The target was a cupin type-2 domain-containing protein from Bacteroidota.

Target sequence: MENKPLDNVFDAPGWDKIKEYYETLIEKPGFRIEKIMSSGHTSPAEGWYDQNENETVILLKGHAVIEFEKDRRVEMKTGDVLTIYAHELHKVVFTSVDPECVWVAVFWN

The site combined a strand surface, including H63, R73, V93 and F94, with loops bearing K17, S39 and the stretch from S96 to E100. The binder was an antibody Fv.

Starting sequences: VH: QVQLVQSGGEVKKPGASVKVSCKASGYTSTDGLISWVRQAPGQGLEWMGWIGHSFGRTNYEQKFQGRVTMTTDTSTGTAYMELRSLTSDDTAVYYCARGIEDEEYGYYYFFLGVWGQGTTVTVSS VL: DIQLTQSPDSLAVSLGERATINCKSSQSLYFSPFDKEDLAWYQQKPGQPPKLLIYWASTRASGVPDRFSGSGSGTDFTLTISSLQAEDVAVYYCQQGDNNQITFGGGTKVDIK

Modelled complex:
């Protein structure tokens, strides 16, 4: 095992920046880790995310606002970690354009 | 204090292209947006688009889509705006501008706190 | 597409008197993520680039005299110069940044009566 490949969470080769960038880093039974990049991208104005998994999201770069039911808003700055439990309705209402947002999300059960 | 220094004025013929540079002076590497705004003689301000300084994402005003290209060179702190297929209607002063930085919300805003001195582009036959 | 309409197109005010400039948006400029109004005001003197006066509808930029104030919400906004000075003769523009787009109003020329 002489050569270990290295990935860098800040690299997004070939990203056209029209849509969010998603990459699965690891996927195993019961959890996965995704890298996400956003630049001004937000959730659709209508509807909520309602997911079966718990999600722990880490904002590595940029600045974002996540909205929960009843107009509850959570501002995330670089270094912030937020856990969103299964079936907590949420949506992303702001992501910084420059610097862009770089996220690592852990989905778990 | 950040200053934006633009390239000098140019005279062009119809059909040509112009490329205007905008260099931050006294600026250390930071993130943010550079907007390009033009003003024809005796007219108001017209936004052309912006480019992310370090990341390079662009957003062009619909009127200029297909005729404008904005780029950055992060190693020199320089932004560029190229406008192609010039007509006499493109005669204007072209400004670059940076958004202000707000300590609470960070730097991403479209409120233009630092302006270049302007570059006069004259398009005549 | 958001349109900004300024009124009046021009205004003549005696020195020391109040000048009032209006900006009306075709859509609300309320920016809910920050609970702020996405509107700025600029001053431009002949031969000079514009200068930012007010942002977030009512916040004065650094170095701007306190005779300049901004107010309003939703679709209706006002720039007020409480006591006009000779150096305030200029064209004033409102500007919005909603949806990552920038739109300027048509401008209001302020002169001394």

Binder residues carry the prefix H: (heavy) or L: (light), target residues have none, and numbering runs sequentially along each chain. Every structure and binding outcome was computed, and none was measured. Each design modified the incumbent, the best design up to that point.

## Design 1

The substitutions were H:F55Y, L:S32G and L:P33Y. In CDR-H2, H:F55 lay against W15, K17, S39 and E100. In CDR-L1, L:S32 grazed R73, and L:P33 rested on V93 and F94.

Predicted binding was weaker than for the starting design. No reliable pose emerged, leaving the cause unclear.

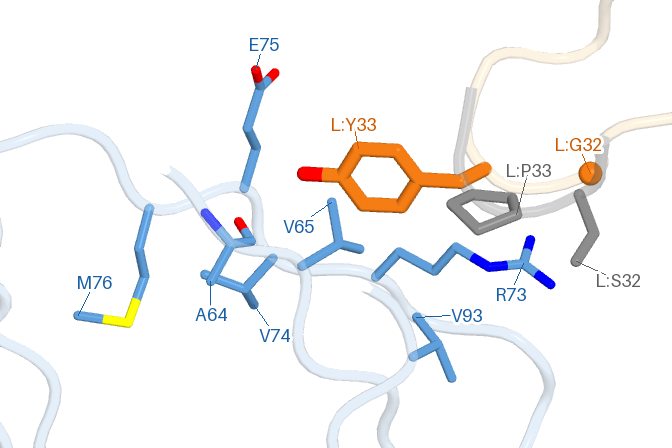
L:P33Y and L:S32G are overlaid on the earlier pose near R73 and V93, with old side chains gray, new ones orange and target residues blue. These views use one predicted model apiece and draw its polar contacts as dashes; the text follows the consensus of the predictions, so the two can differ.

## Design 2

H:F55Y and L:P33Y were joined by H:G32H and H:R57Q. The H:G32 backbone hydrogen-bonded to D98, and H:R57 bonded to the S39 backbone.

Together they weakened predicted binding, again without a dependable pose. The two recurring tyrosines may have fitted poorly, but neither was tested alone.

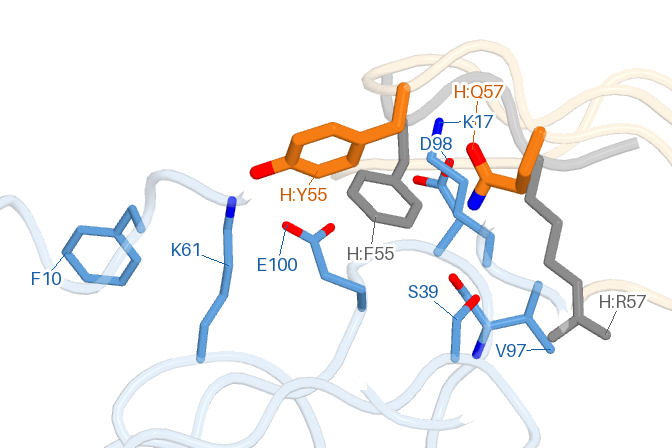
H:F55Y and H:R57Q are overlaid on the earlier pose near K17, S39 and E100.

## Design 3

This design combined H:Y108W, L:P33D and L:N100V. H:Y108 in CDR-H3 and L:P33 both touched F94, while L:N100 in CDR-L3 skimmed G40.

Modelled binding worsened, and the pose was uncertain. Aspartate plausibly suited the nonpolar V93 and F94 less well than proline had.

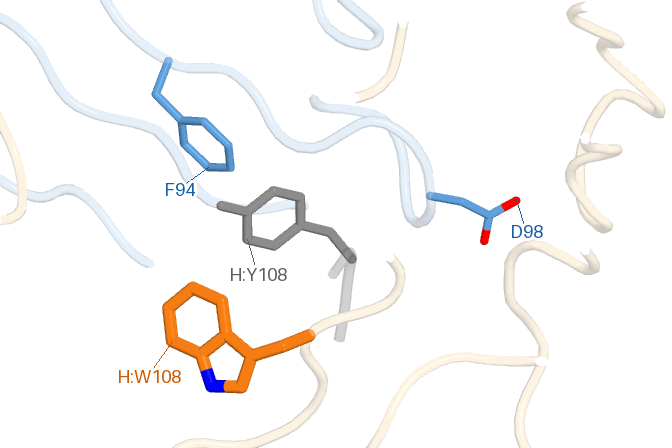
H:Y108W is overlaid on the earlier pose near F94 and D98.

## Design 4

H:D31Y came with H:G106S. In CDR-H1, H:D31 touched P99 and sat close to the similarly charged D98. H:G106 had no lasting contact.

The pair was strongly beneficial for predicted binding and gave a new incumbent. H:Y31 lay against D98 and P99, and the H:S106 backbone bonded to H63, although H:H53 lost its bond to D98. Relief of charge repulsion probably contributed.

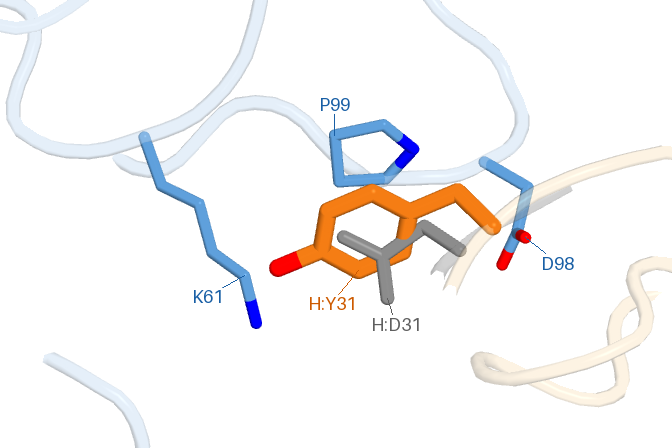
H:D31Y is shown with D98 and P99.

## Design 5

Next came H:G52P, H:R57I and H:Y108I. H:G52 brushed D98, H:R57 touched K17 and bonded to the S39 backbone, and H:Y108 met F94.

The computed verdict was a large loss, with no trustworthy pose. Isoleucine could not reproduce arginine's side-chain hydrogen bond, and proline may have distorted CDR-H2.

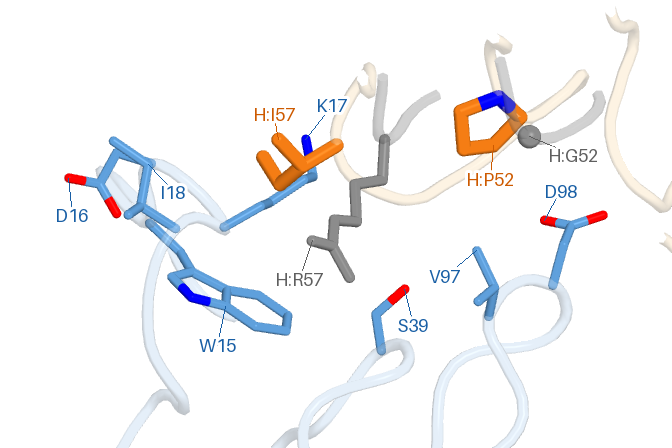
H:R57I and H:G52P are overlaid on the earlier pose near K17, S39 and D98.

## Design 6

H:Y109F was paired with L:Y30R. The original tyrosines made only glancing contact, with D98 and R73 respectively.

With these substitutions, the complex was predicted to be much less stable. H:F109 had no persistent contact, and L:R30 brought positive charge close to R73. That repulsion may have outweighed the restored bond between H:H53 and D98.

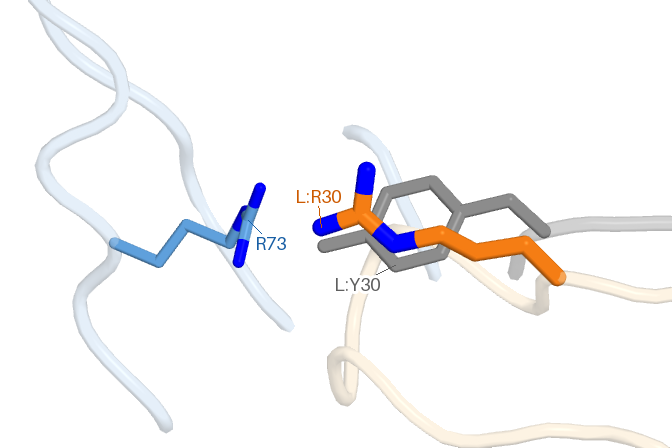
L:Y30R is shown with R73.

## Design 7

The substitutions were H:Y107L, H:F110Y and L:S32I. H:Y107 covered G62, H63, S96 and P99, H:F110 grazed V97, and the L:S32 backbone bonded to R73.

Predicted binding strength fell below the incumbent's. The smaller H:L107 no longer reached G62, while the other two positions kept their contacts. Reduced packing was a possible, if incomplete, explanation.

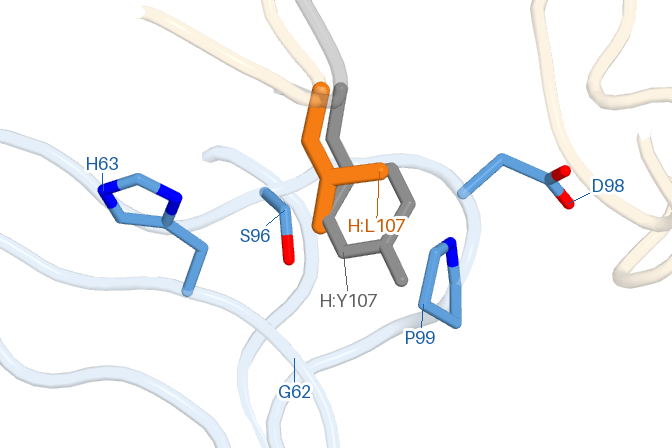
H:Y107L is shown with G62, H63, S96 and P99.

## Design 8

This design introduced H:H53T, H:F55S, L:D98S and L:N100W. H:H53 only brushed D98, while H:F55 lay against W15, K17, S39 and E100 and bonded to D98 through its backbone. L:D98 had no regular contact, and L:N100 bonded to the G40 backbone.

The set strengthened predicted binding and became the incumbent. H:S55 added hydrogen bonds to D98 and the V97 backbone, and the H:T53 backbone bonded to D98. L:W100 settled against G40, F94 and V97, and H:Y109 also engaged V97 and D98. A small hydroxyl group seemed to suit the acidic loop, and a broad ring the nonpolar surface beside it.

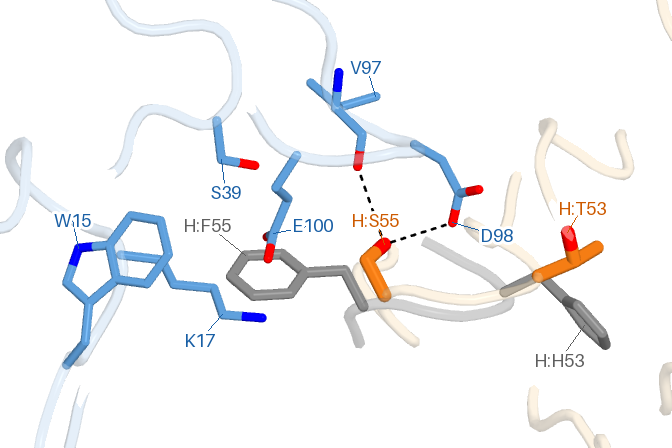
H:F55S and H:H53T are shown with V97, D98 and E100.

## Design 9

Two reversions, H:Y31D and H:T53H, accompanied H:S55R. H:Y31 rested on P99, while H:T53 and H:S55 bonded to D98.

Modelled binding worsened sharply. H:H53 kept the backbone bond, but H:R55 exchanged its bonds to V97 and D98 for one to the F10 backbone and a salt bridge with E100. H:D31 again placed negative charge near D98. The salt bridge apparently could not compensate for these changes.

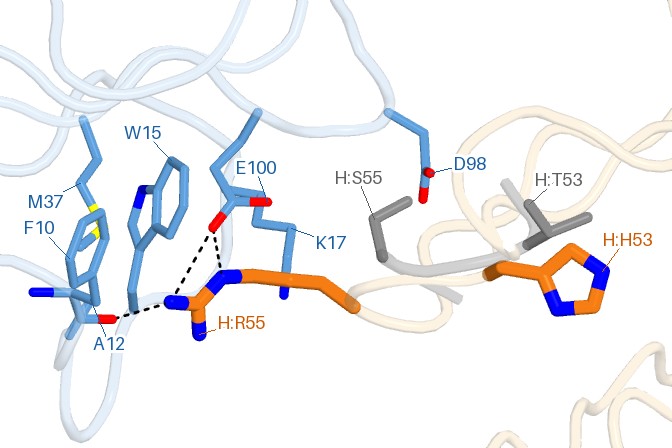
H:S55R and H:T53H are shown with F10, K17, D98 and E100.

## Design 10

H:R57H was combined with H:G99N and H:E101P. H:R57 hydrogen-bonded to S39, and the two CDR-H3 residues had no sustained target contact.

The combination was beneficial for predicted binding and was carried forward. H:H57 retained a bond to S39 and fitted against both S39 and K17, perhaps helped by carrying less positive charge beside that lysine. H:E104 gained a salt bridge with K77, and H:S106 a further bond to H63. H:N99 and H:P101 stayed off the target but may have reshaped their loop.

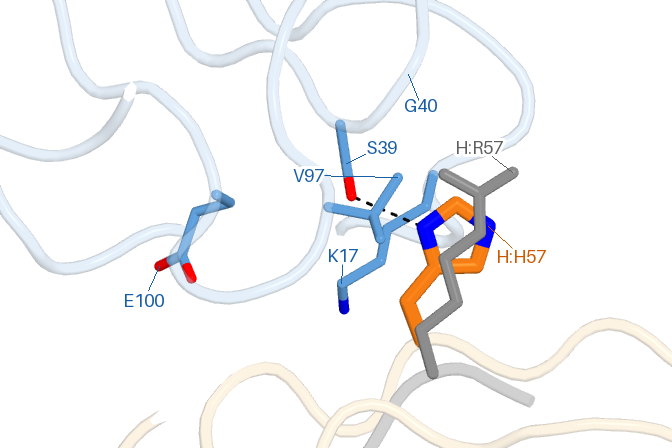
H:R57H is shown with K17 and S39.

## Design 11

The substitutions were H:Y31F, H:T53S, H:S54G and H:S55T. H:Y31 touched P99, the other three residues all bonded to D98, and H:S55 also bonded to K17 and V97.

The prediction was a large loss, and no credible pose was found. Although the changes were chemically modest, glycine's flexibility or threonine's extra methyl may have disturbed the closely spaced hydrogen bonds.

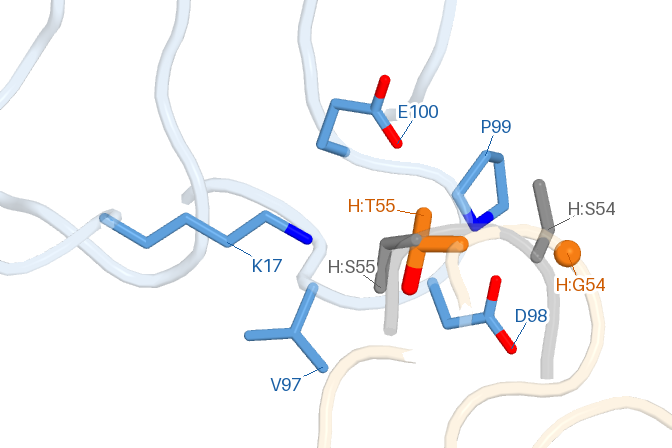
H:S55T and H:S54G are shown with K17, V97 and D98.

## Design 12

This design carried L:S32M, L:D38N and L:T59N. The L:S32 backbone bonded to R73, and the other two residues had no consistent contact.

With these changes, the complex was expected to be more stable, and the design became the incumbent. L:M32 kept the backbone bond and added packing against R73 and V93. H:Y109 gained a bond to H63, while H:S106 lost one. Unbranched methionine may have reached surface that isoleucine missed in design 7, though the accompanying substitutions differed.

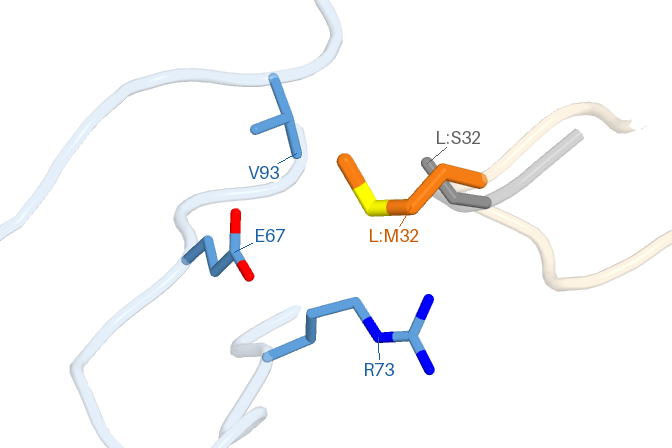
L:S32M is shown with R73 and V93.

## Design 13

H:S54M came with L:F31W and L:P33G. The H:S54 backbone bonded to D98, L:F31 lay on F94, and L:P33 touched V93 and F94.

Predicted binding was far weaker than the incumbent's, and the pose was unresolved. Glycine removed proline's rigidity and packing surface, but either larger side chain could also have interfered.

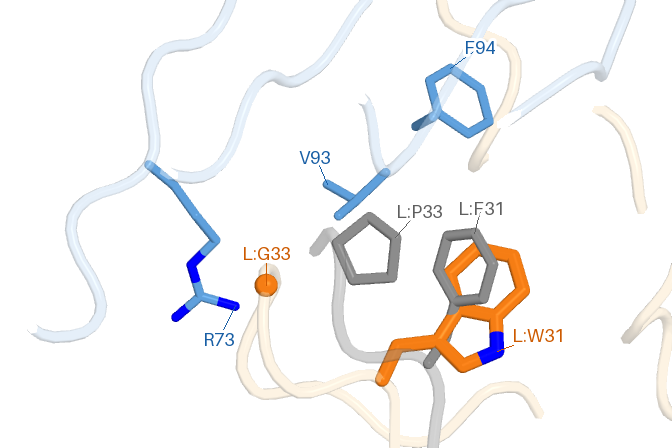
L:P33G and L:F31W are overlaid on the earlier pose near V93 and F94.

## Design 14

The substitutions were H:G32L, H:Y107L and H:Y109H. The H:G32 backbone bonded to D98. H:Y107 touched H63 and bonded to E75, while H:Y109 bonded to H63 and lay against F94 and S96.

Together they greatly weakened predicted binding. H:L32 merely grazed D98, H:L107 kept only H63, and H:H109 shifted to V97. Losing hydrogen bonds on both the loop and the strands probably explained the drop.

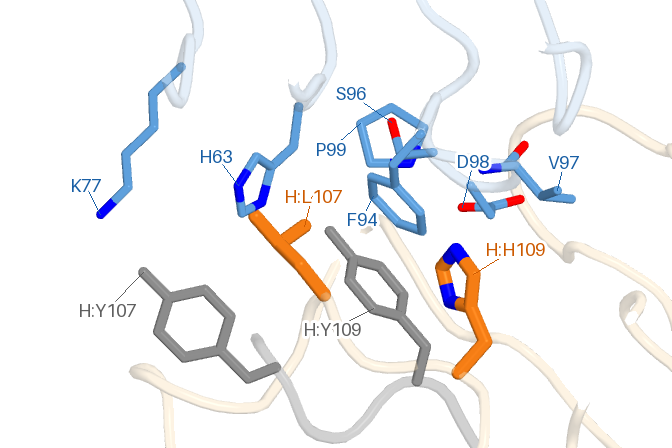
H:Y109H and H:Y107L are shown with H63, F94 and V97.

## What the predictions favored

Design 12 was the best overall, with a confidently modelled interface and far stronger predicted binding than the start. It accumulated the substitutions of designs 4, 8, 10 and 12.

Final sequences: VH: QVQLVQSGGEVKKPGASVKVSCKASGYTSTYGLISWVRQAPGQGLEWMGWIGTSSGHTNYEQKFQGRVTMTTDTSTGTAYMELRSLTSDDTAVYYCARNIPDEEYSYYYFFLGVWGQGTTVTVSS VL: DIQLTQSPDSLAVSLGERATINCKSSQSLYFMPFDKENLAWYQQKPGQPPKLLIYWASNRASGVPDRFSGSGSGTDFTLTISSLQAEDVAVYYCQQGSNWQITFGGGTKVDIK

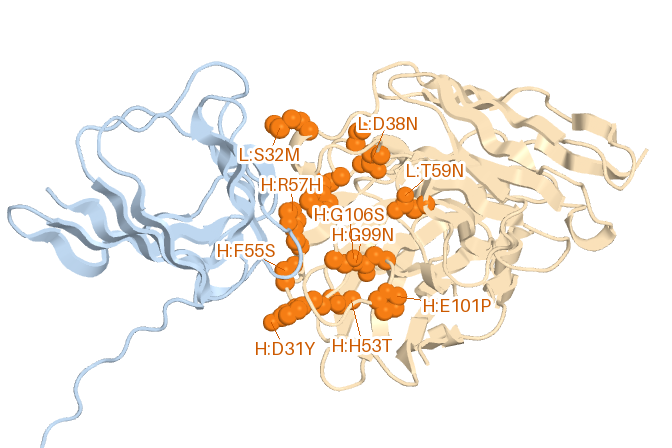
The final complex is shown with the target pale blue, the binder pale orange and side chains that differ from the start as orange spheres.

Because substitutions always came in groups, preferences at single positions remained inferences. Around D98, the predictions favored small residues offering backbone or hydroxyl hydrogen bonds: H:G32, H:T53, H:S54 and H:S55. Nearby, they favored an uncharged ring at H:Y31 against P99, and the polar ring of H:H57 against K17 and S39.

V93, F94 and V97 were best covered by nonpolar side chains, namely L:F31, L:M32, L:P33, L:F34, L:W100, H:L33 and H:W50. The region around H63 and E75 suited H:Y105, H:Y107 and H:Y109, with the latter two supplying both packing and hydrogen bonds.

The predictions argued against negative charge beside D98 and positive charge beside R73. Every design that replaced H:G32, H:S54, H:Y107, H:Y108, H:Y109 or L:P33 also had weaker predicted binding, which favored leaving those residues in place.